Review of a minibinder against a Leptospirillum Panacea domain protein

The surface covered by the binder ran along a helix near the target's C-terminus, where acidic side chains gave way to phenylalanines, and across a neighbouring patch of helices and loops. The target was the antitoxin SocA-like Panacea domain-containing protein from Leptospirillum, and the binder was a helical miniprotein of 91 residues.

Target sequence: MGTRTLDPTVEPIRFPFNERKALAADTHLLAVSDGGMAYMRLLKLLYLSGRAALLEYGCLITGDRYIAMKLGPVLSNVYDRIKEGEWGGRIRTIKYDARLIGPELTGPLSEAGVNLLDEVSRFCQTYDHWNLSDLTHELPEWGETPRNQDIPVERILDTLRKSSKEIKETAEEARDETFFEEVFSDS

Starting binder: MEELRALIRLLSPRGVRRMLLLEPNGKAVSEIFSKARKFFLKVEREAKEKGELSPEVLEAIKEIKKLQVEAAKRINEHYEGIDAFKVLEQN

Computed backbone of the complex, before any changes:
């Protein structure tokens, strides 16, 4: 385990799952991929997009917990929604394939978020889910995390070569989001 | 104190950049400025009840107001069709 970025006295960095943003991201990736793909491929594209968001913006597009599964990292809540078989009247999962069955959900994502999804989708367009699994196995944060446990956001930031100062800034900003919701959000 | 530091971070170039990812541009602009306004109203109410603000709080308020102007300028540079100064004025 990487111990340099995991101080047990410091609360983990959290980006809460946002279901509407997650559904929007999934339907967008399916829409630009001819309406369907293996759901493990979809999960890897989402992971890589979130990783790019951490690198470029210091936060996640959709939130979620990342789990270090055998075939690579997965978004915990997105995986659960996919395994339920039908999500929001827009995505149906049959066996190993996720497919659009309704229109793409537009509106919840920022332009920056959609652009990151597009960049990752284009970068990976020749990869199938096996090749993406192999790619994510090369990521140090996956290898350093025990199977079926959470990949800490701090570990991802470390493998992206963020300094200790930058990681602390990211932690403060994540706490600010929760703080503002608790203090100023009464509706 | 925690509120002031969080607002300063939100209004910084890094904070504005984060909000541009987190929210669609219309909501991001509104959220950035409404948080500062809610804080100013809270401080104004407390000053009325207690009579005075510490020099540190007064200086932070000045800094936040400067940062709001800079944030509005930066937002206008990134988005067409939105006048962040108008949103700031309305909040």
């Amino acid at each position: 385990m990487g111990t340099r970025t995991l101080d047990p006295t410091v609360e983990p960095i959290r980006f809460p799952f946002n279901e509407r943003k997650a559904l929007a991201a999934d339907t967008h990736l399916l829409a630009v991929s001819d309406g369907g793909m293996a759901y493990m491929r979809l999960l890897k594209l989402l992971y890589l997009s979130g990783r790019a968001a951490l690198l470029e913006y210091g936060c996640l597009i959709t939130g979620d917990r990342y789990i270090a599964m055998k075939l690579g990292p997965v978004l915990s809540n997105v995986y659960d929604r996919i395994k339920e078989g039908e999500w929001g009247g827009r995505i149906r999962t049959i066996k190993y394939d996720a497919r659009l069955i309704g229109p793409e959900l537009t509106g919840p994502l920022s332009e920056a978020g959609v652009n990151l999804l597009d960049e990752v989708s284009r970068f990976c367009q020749t990869y199938d889910h096996w090749n993406l699994s192999d790619l994510t196995h090369e990521l140090p944060e996956w290898g350093e995390t025990p199977r079926n446990q959470d990949i800490p956001v701090e570990r991802i930031l470390d493998t992206l070569r963020k300094s200790s100062k930058e990681i602390k800034e990211t932690a403060e900003e994540a706490r600010d989001e929760t703080f503002f919701e608790e203090v100023f959000s009464d509706s | 104190m925690e509120e002031l530091r969080a607002l300063i971070r939100l209004l910084s170039p890094r904070g504005v950049r984060r909000m541009l990812l987190l929210e669609p541009n219309g909501k991001a602009v509104s959220e950035i400025f409404s948080k500062a306004r809610k804080f100013f109203l809270k401080v104004e109410r407390e000053a009325k009840e207690k009579g005075e603000l510490s020099p540190e709080v007064l200086e932070a308020i000045k800094e936040i107001k400067k940062l709001q102007v800079e944030a509005a300028k930066r937002i206008n540079e990134h988005y067409e069709g939105i006048d962040a100064f108008k949103v700031l004025e309305q909040n």

Every structure and every shift in binding described here came from computational prediction, with nothing measured at the bench. Each round made changes to the parent, meaning the best binder up to that point.

Round 1 combined R9Y and F39L, and the modelled interaction became far weaker. In the parent, R9 on the first helix lay against the target's E172 and formed a salt bridge with its D176, while F39 on the third helix only grazed the target's F184. The variant could not be placed reliably, so its contacts were unknown. Losing the charge pair was a plausible cause, but the two changes were not separated.

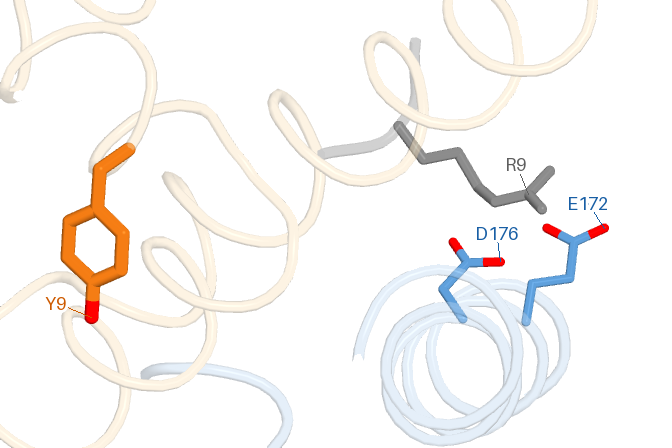
R9Y beside the target's E172 and D176, with the variant laid onto the parent's pose, the old side chain in gray, the new one in orange and target residues in blue. These views use one predicted model apiece and draw its polar contacts as dashes; the text follows the consensus of the predictions, so the two can differ.

Round 2 made L21F in the second helix, which strengthened the modelled interaction. The leucine had rested on the target's Y57, C59 and A112. Phenylalanine kept these contacts and the backbone hydrogen bond to the target's S110, and also reached its A53, I61, G113 and L116. The larger ring appeared to fill this mostly nonpolar pocket more completely, and it was carried forward.

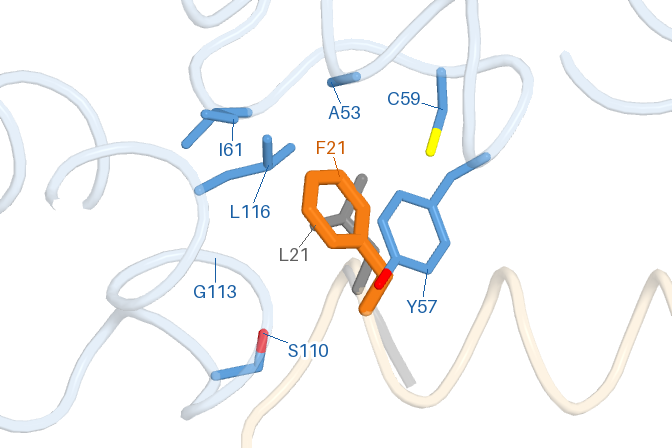
L21F among the target's A53, Y57, C59, I61, S110, G113 and L116.

With R18L in round 3, the modelled interaction weakened sharply. Both side chains at this second-helix position touched the target's C59 and E173, but only arginine made a salt bridge with E173. The binder's E2 also lost contact with the target's F179. Packing alone seemed a poor substitute for a positive charge beside the acidic helix, and R18 stayed.

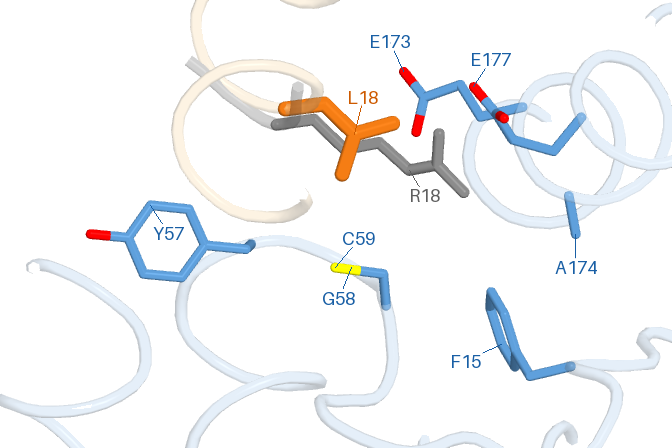
R18L with the target's Y57, C59, E173 and E177.

Round 4 introduced E23Q in the loop after the second helix and gave a stronger modelled interaction. The glutamate had formed a salt bridge with the target's K21, whereas glutamine merely brushed its S110, so the local contacts did not explain the gain. Farther away, the binder's I32 met the target's F184 and the binder's F39 settled on the target's F179 and F180, while E2, E3 and A6 in the binder's first helix gave up contacts. A shift toward third-helix packing may have helped. This variant became the parent.

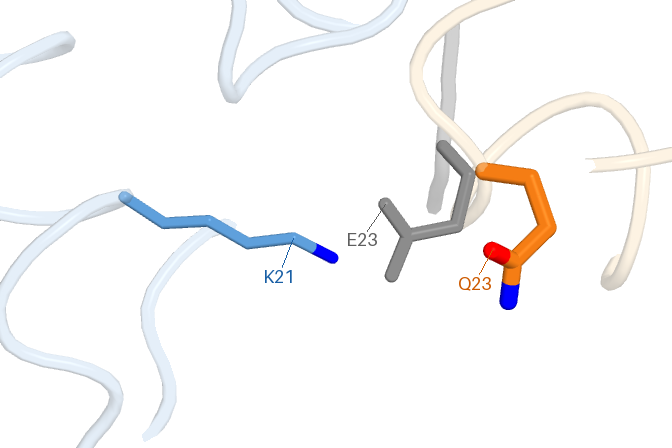
E23Q near the target's K21.

Round 5 paired A6R with I32K, and the modelled interaction grew stronger. On the first helix, arginine preserved alanine's contacts with the target's F179 and F180 and added a salt bridge to its D176. On the third, lysine lay against the target's F184 as isoleucine had, and paired with its E177. Each offered a hydrocarbon stem to the aromatic rings and a charged tip to an acid, although neither could be credited alone. Both were kept.

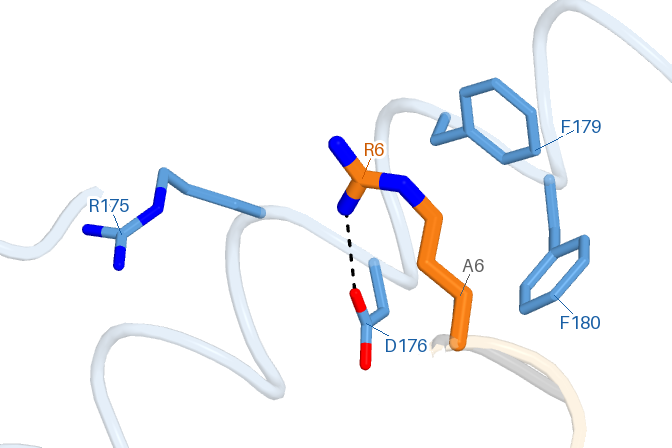
A6R facing the target's R175, D176, F179 and F180.

F39D and A47F, made together in round 6, weakened the modelled interaction. The binder's F39 had by now been resting on the target's F179, F180, V183 and F184, and aspartate retained only F184. The binder's R6 and L7 also came away from the target's F180. Position 47, farther along the third helix, made no consistent contact with either side chain. A carboxylate in a nonpolar cluster was the likelier cause, though an indirect effect of A47F remained possible. Neither was kept.

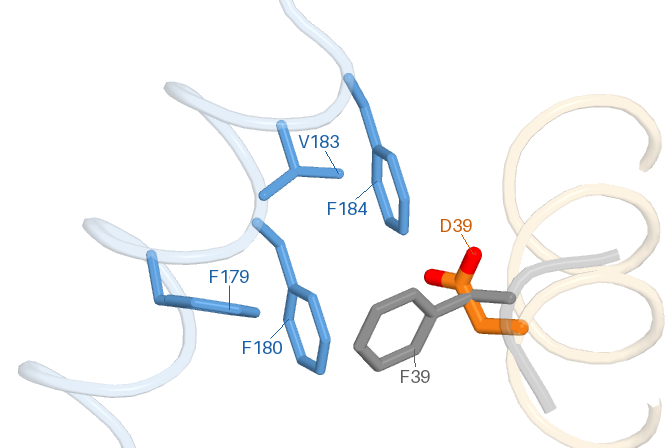
F39D beside the target's F179, F180, V183 and F184.

Round 7 tried F21Y and left the modelled interaction about the same. Tyrosine hydrogen-bonded to the backbone of the target's L60 and I61 but lost phenylalanine's contacts with its A53 and L116. The polar gain may have offset the lost packing, and the parent kept F21.

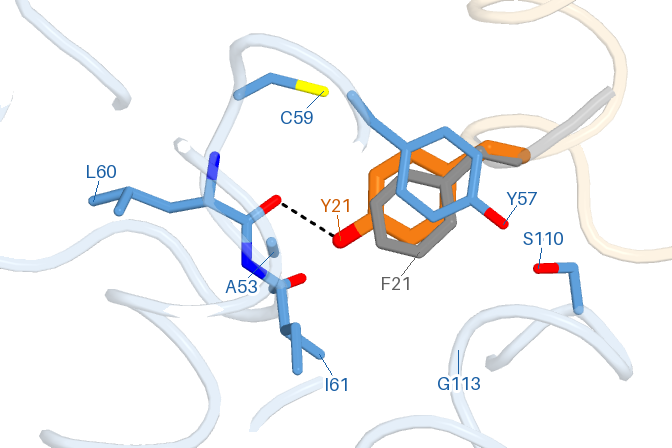
F21Y among the target's A53, Y57, C59, L60, I61, S110 and G113.

In round 8, F21L restored the starting residue with little effect on the modelled interaction. Leucine packed only against the target's Y57 and A112, while the backbone bond to its S110 survived. The contacts did not explain why so much packing could be spared. Possibly the changes adopted since round 2 had made the interface less dependent on this pocket. F21 remained.

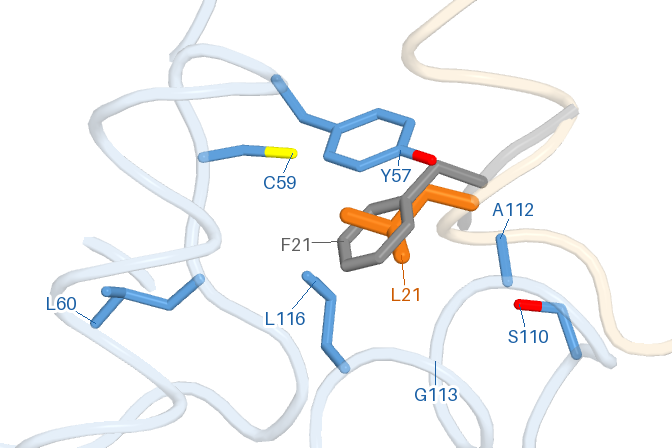
F21L among the target's Y57, C59, L60, S110, A112, G113 and L116.

Round 9 combined L20I and P55E, and the modelled interaction held roughly steady. Leucine and isoleucine at position 20 in the second helix both just skimmed the target's S110, and position 55 in the fourth helix had no lasting target contact before or after. Their peripheral placement probably accounted for the result, and neither change was adopted.

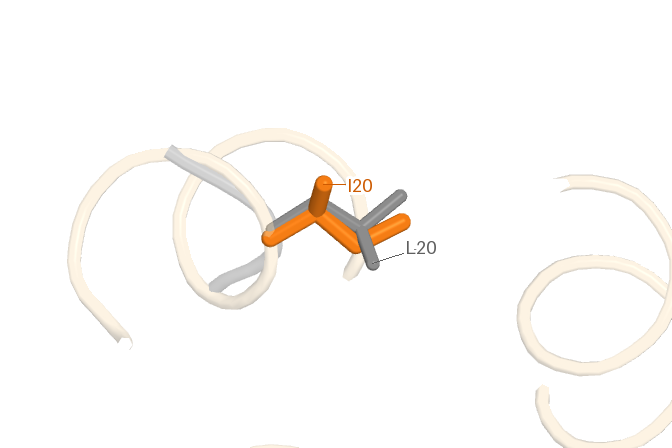
L20I, with no target residue close enough to be drawn.

R14K, in round 10, made no appreciable difference to the modelled interaction. Lysine reproduced arginine's packing and salt bridge with the target's E173, suggesting that either positive side chain could serve at this second-helix site. The parent was retained.

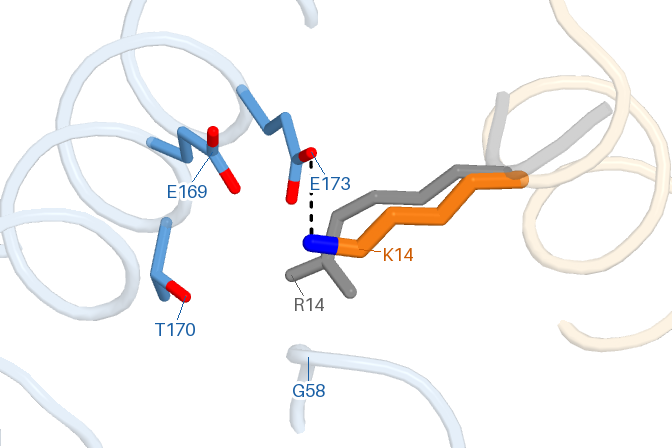
R14K near the target's G58, E169, T170 and E173.

After R17H in round 11, the modelled interaction was much as before. Histidine, also on the second helix, still leaned on the target's Y57 but lacked arginine's hydrogen bond to the backbone of its E56. That bond therefore seemed to contribute little, though R17 stayed in the parent.

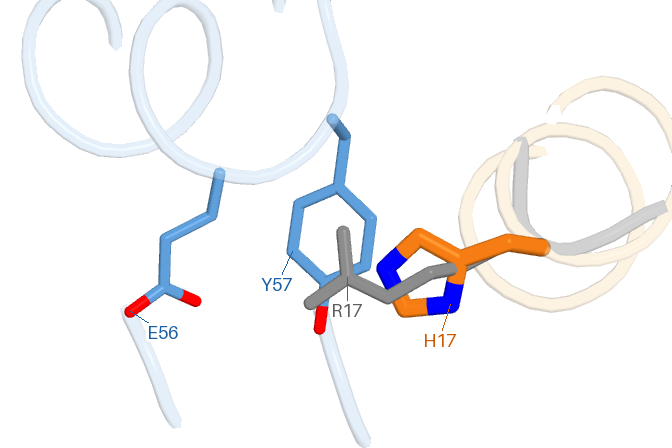
R17H beside the target's E56 and Y57.

Round 12 placed K35W in the third helix, and the modelled interaction got weaker. Lysine had lain against the target's F184 and hydrogen-bonded to its backbone. Tryptophan spread over the target's F180, V183 and F184 without that bond, and the binder's K32 and F39 both lost contact with F184. The bulky ring may have crowded out neighbours that already covered this patch, and it was dropped.

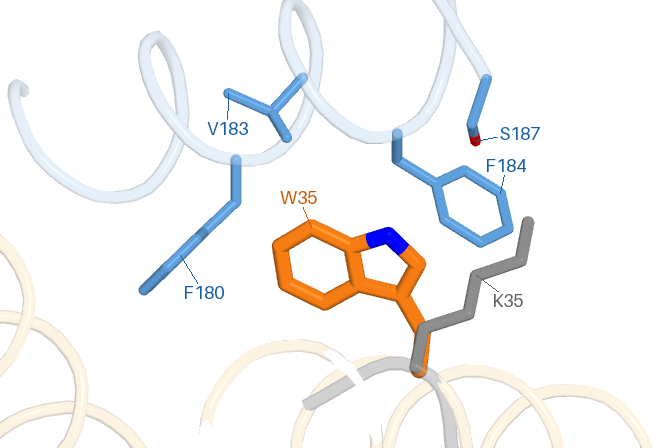
K35W with the target's F180, V183, F184 and S187.

Round 13 tested L22Q at the end of the second helix, leaving the modelled interaction essentially unchanged. The backbone bond to the target's K21 and the contact with its C59 persisted, while packing against its E177 became a hydrogen bond. Meanwhile the binder's K32 lost its salt bridge to that glutamate, and the binder's F21 drew away from the target's I61. The exchange looked about even, and L22 was retained.

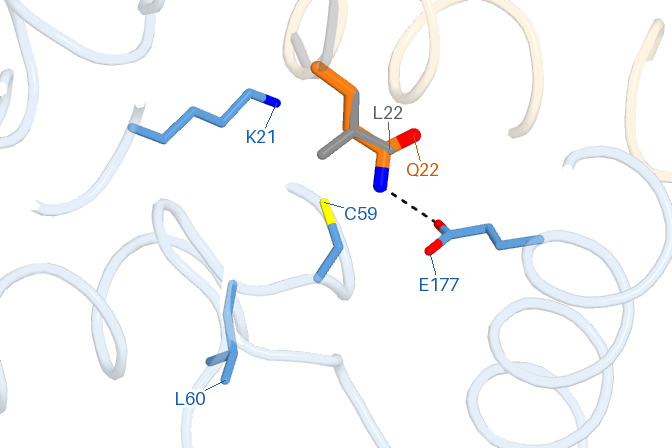
L22Q near the target's K21, C59, L60 and E177.

L7V in round 14 neither strengthened nor weakened the modelled interaction noticeably. Valine still reached the target's F180 from the first helix, although the binder's F39 lost touch with the target's F184. A smaller nonpolar side chain apparently sufficient here did not displace the parent's leucine.

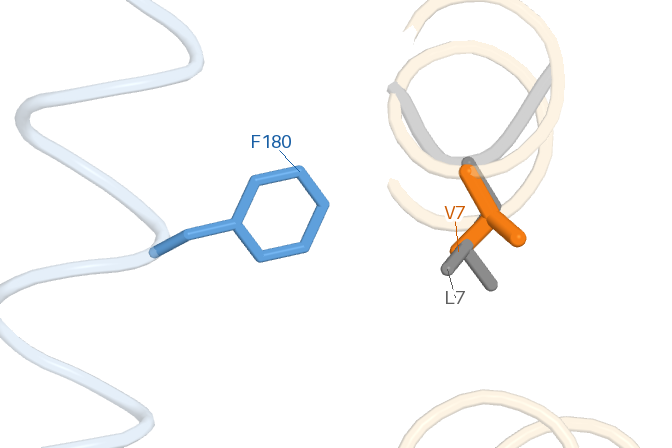
L7V beside the target's F180.

Round 15 combined R6D and R9H, and the modelled interaction became much weaker. Both first-helix arginines had formed salt bridges with the target's D176. Aspartate at position 6 now put a negative charge close to that acid and no longer touched the target's F179, while histidine at position 9 offered D176 only a hydrogen bond. The binder's K35 also lost its bond to the target's backbone. Lost attraction and new repulsion probably both contributed, in unknown shares, and the changes were discarded.

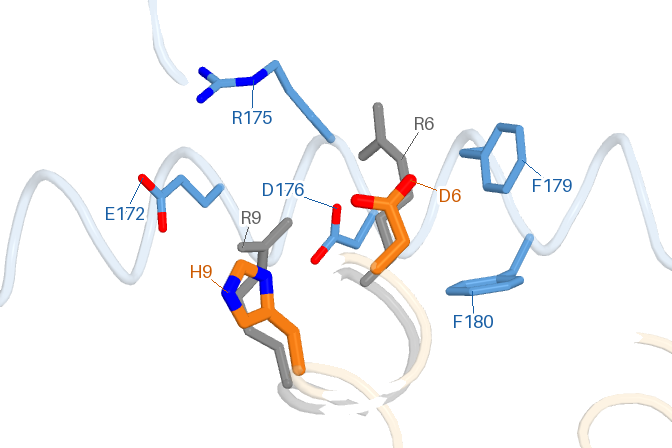
R6D and R9H facing the target's E172, R175, D176, F179 and F180.

The best design was the parent established in round 5, carrying A6R, L21F, E23Q and I32K. Its modelled interaction was far stronger than that of the starting binder, and its interface was predicted with confidence.

Final binder: MEELRRLIRLLSPRGVRRMLFLQPNGKAVSEKFSKARKFFLKVEREAKEKGELSPEVLEAIKEIKKLQVEAAKRINEHYEGIDAFKVLEQN

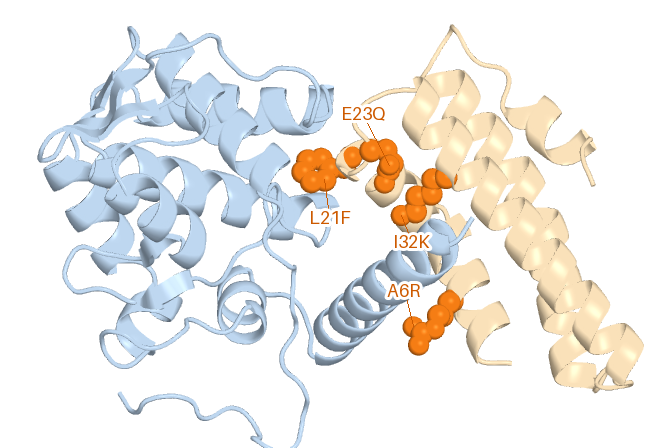
The whole final complex, with the target in pale blue, the binder in pale orange and the side chains that differ from the start as orange spheres.

The predictions favored positive side chains along the target's acidic helix: binder positions 6 and 9 facing D176, 14 and 18 facing E173, and 18 and 32 facing E177. Arginine at 18 had the clearest individual support, lysine served equally at 14, and the evidence for 6, 9 and 32 came from paired changes. Over the target's F179, F180, V183 and F184, they favored nonpolar residues at binder positions 7 and 39, alongside the untested L10, with a slender lysine at 35. The pocket by the target's Y57 accepted phenylalanine, tyrosine or leucine from binder position 21, with phenylalanine ahead of leucine only in the starting background, and glutamine was preferred to glutamate at binder position 23. The predictions argued against removing the charge at 18, putting tryptophan at 35 and, less certainly, giving up arginine at 9 or setting an acid against the target's D176 or its phenylalanine cluster.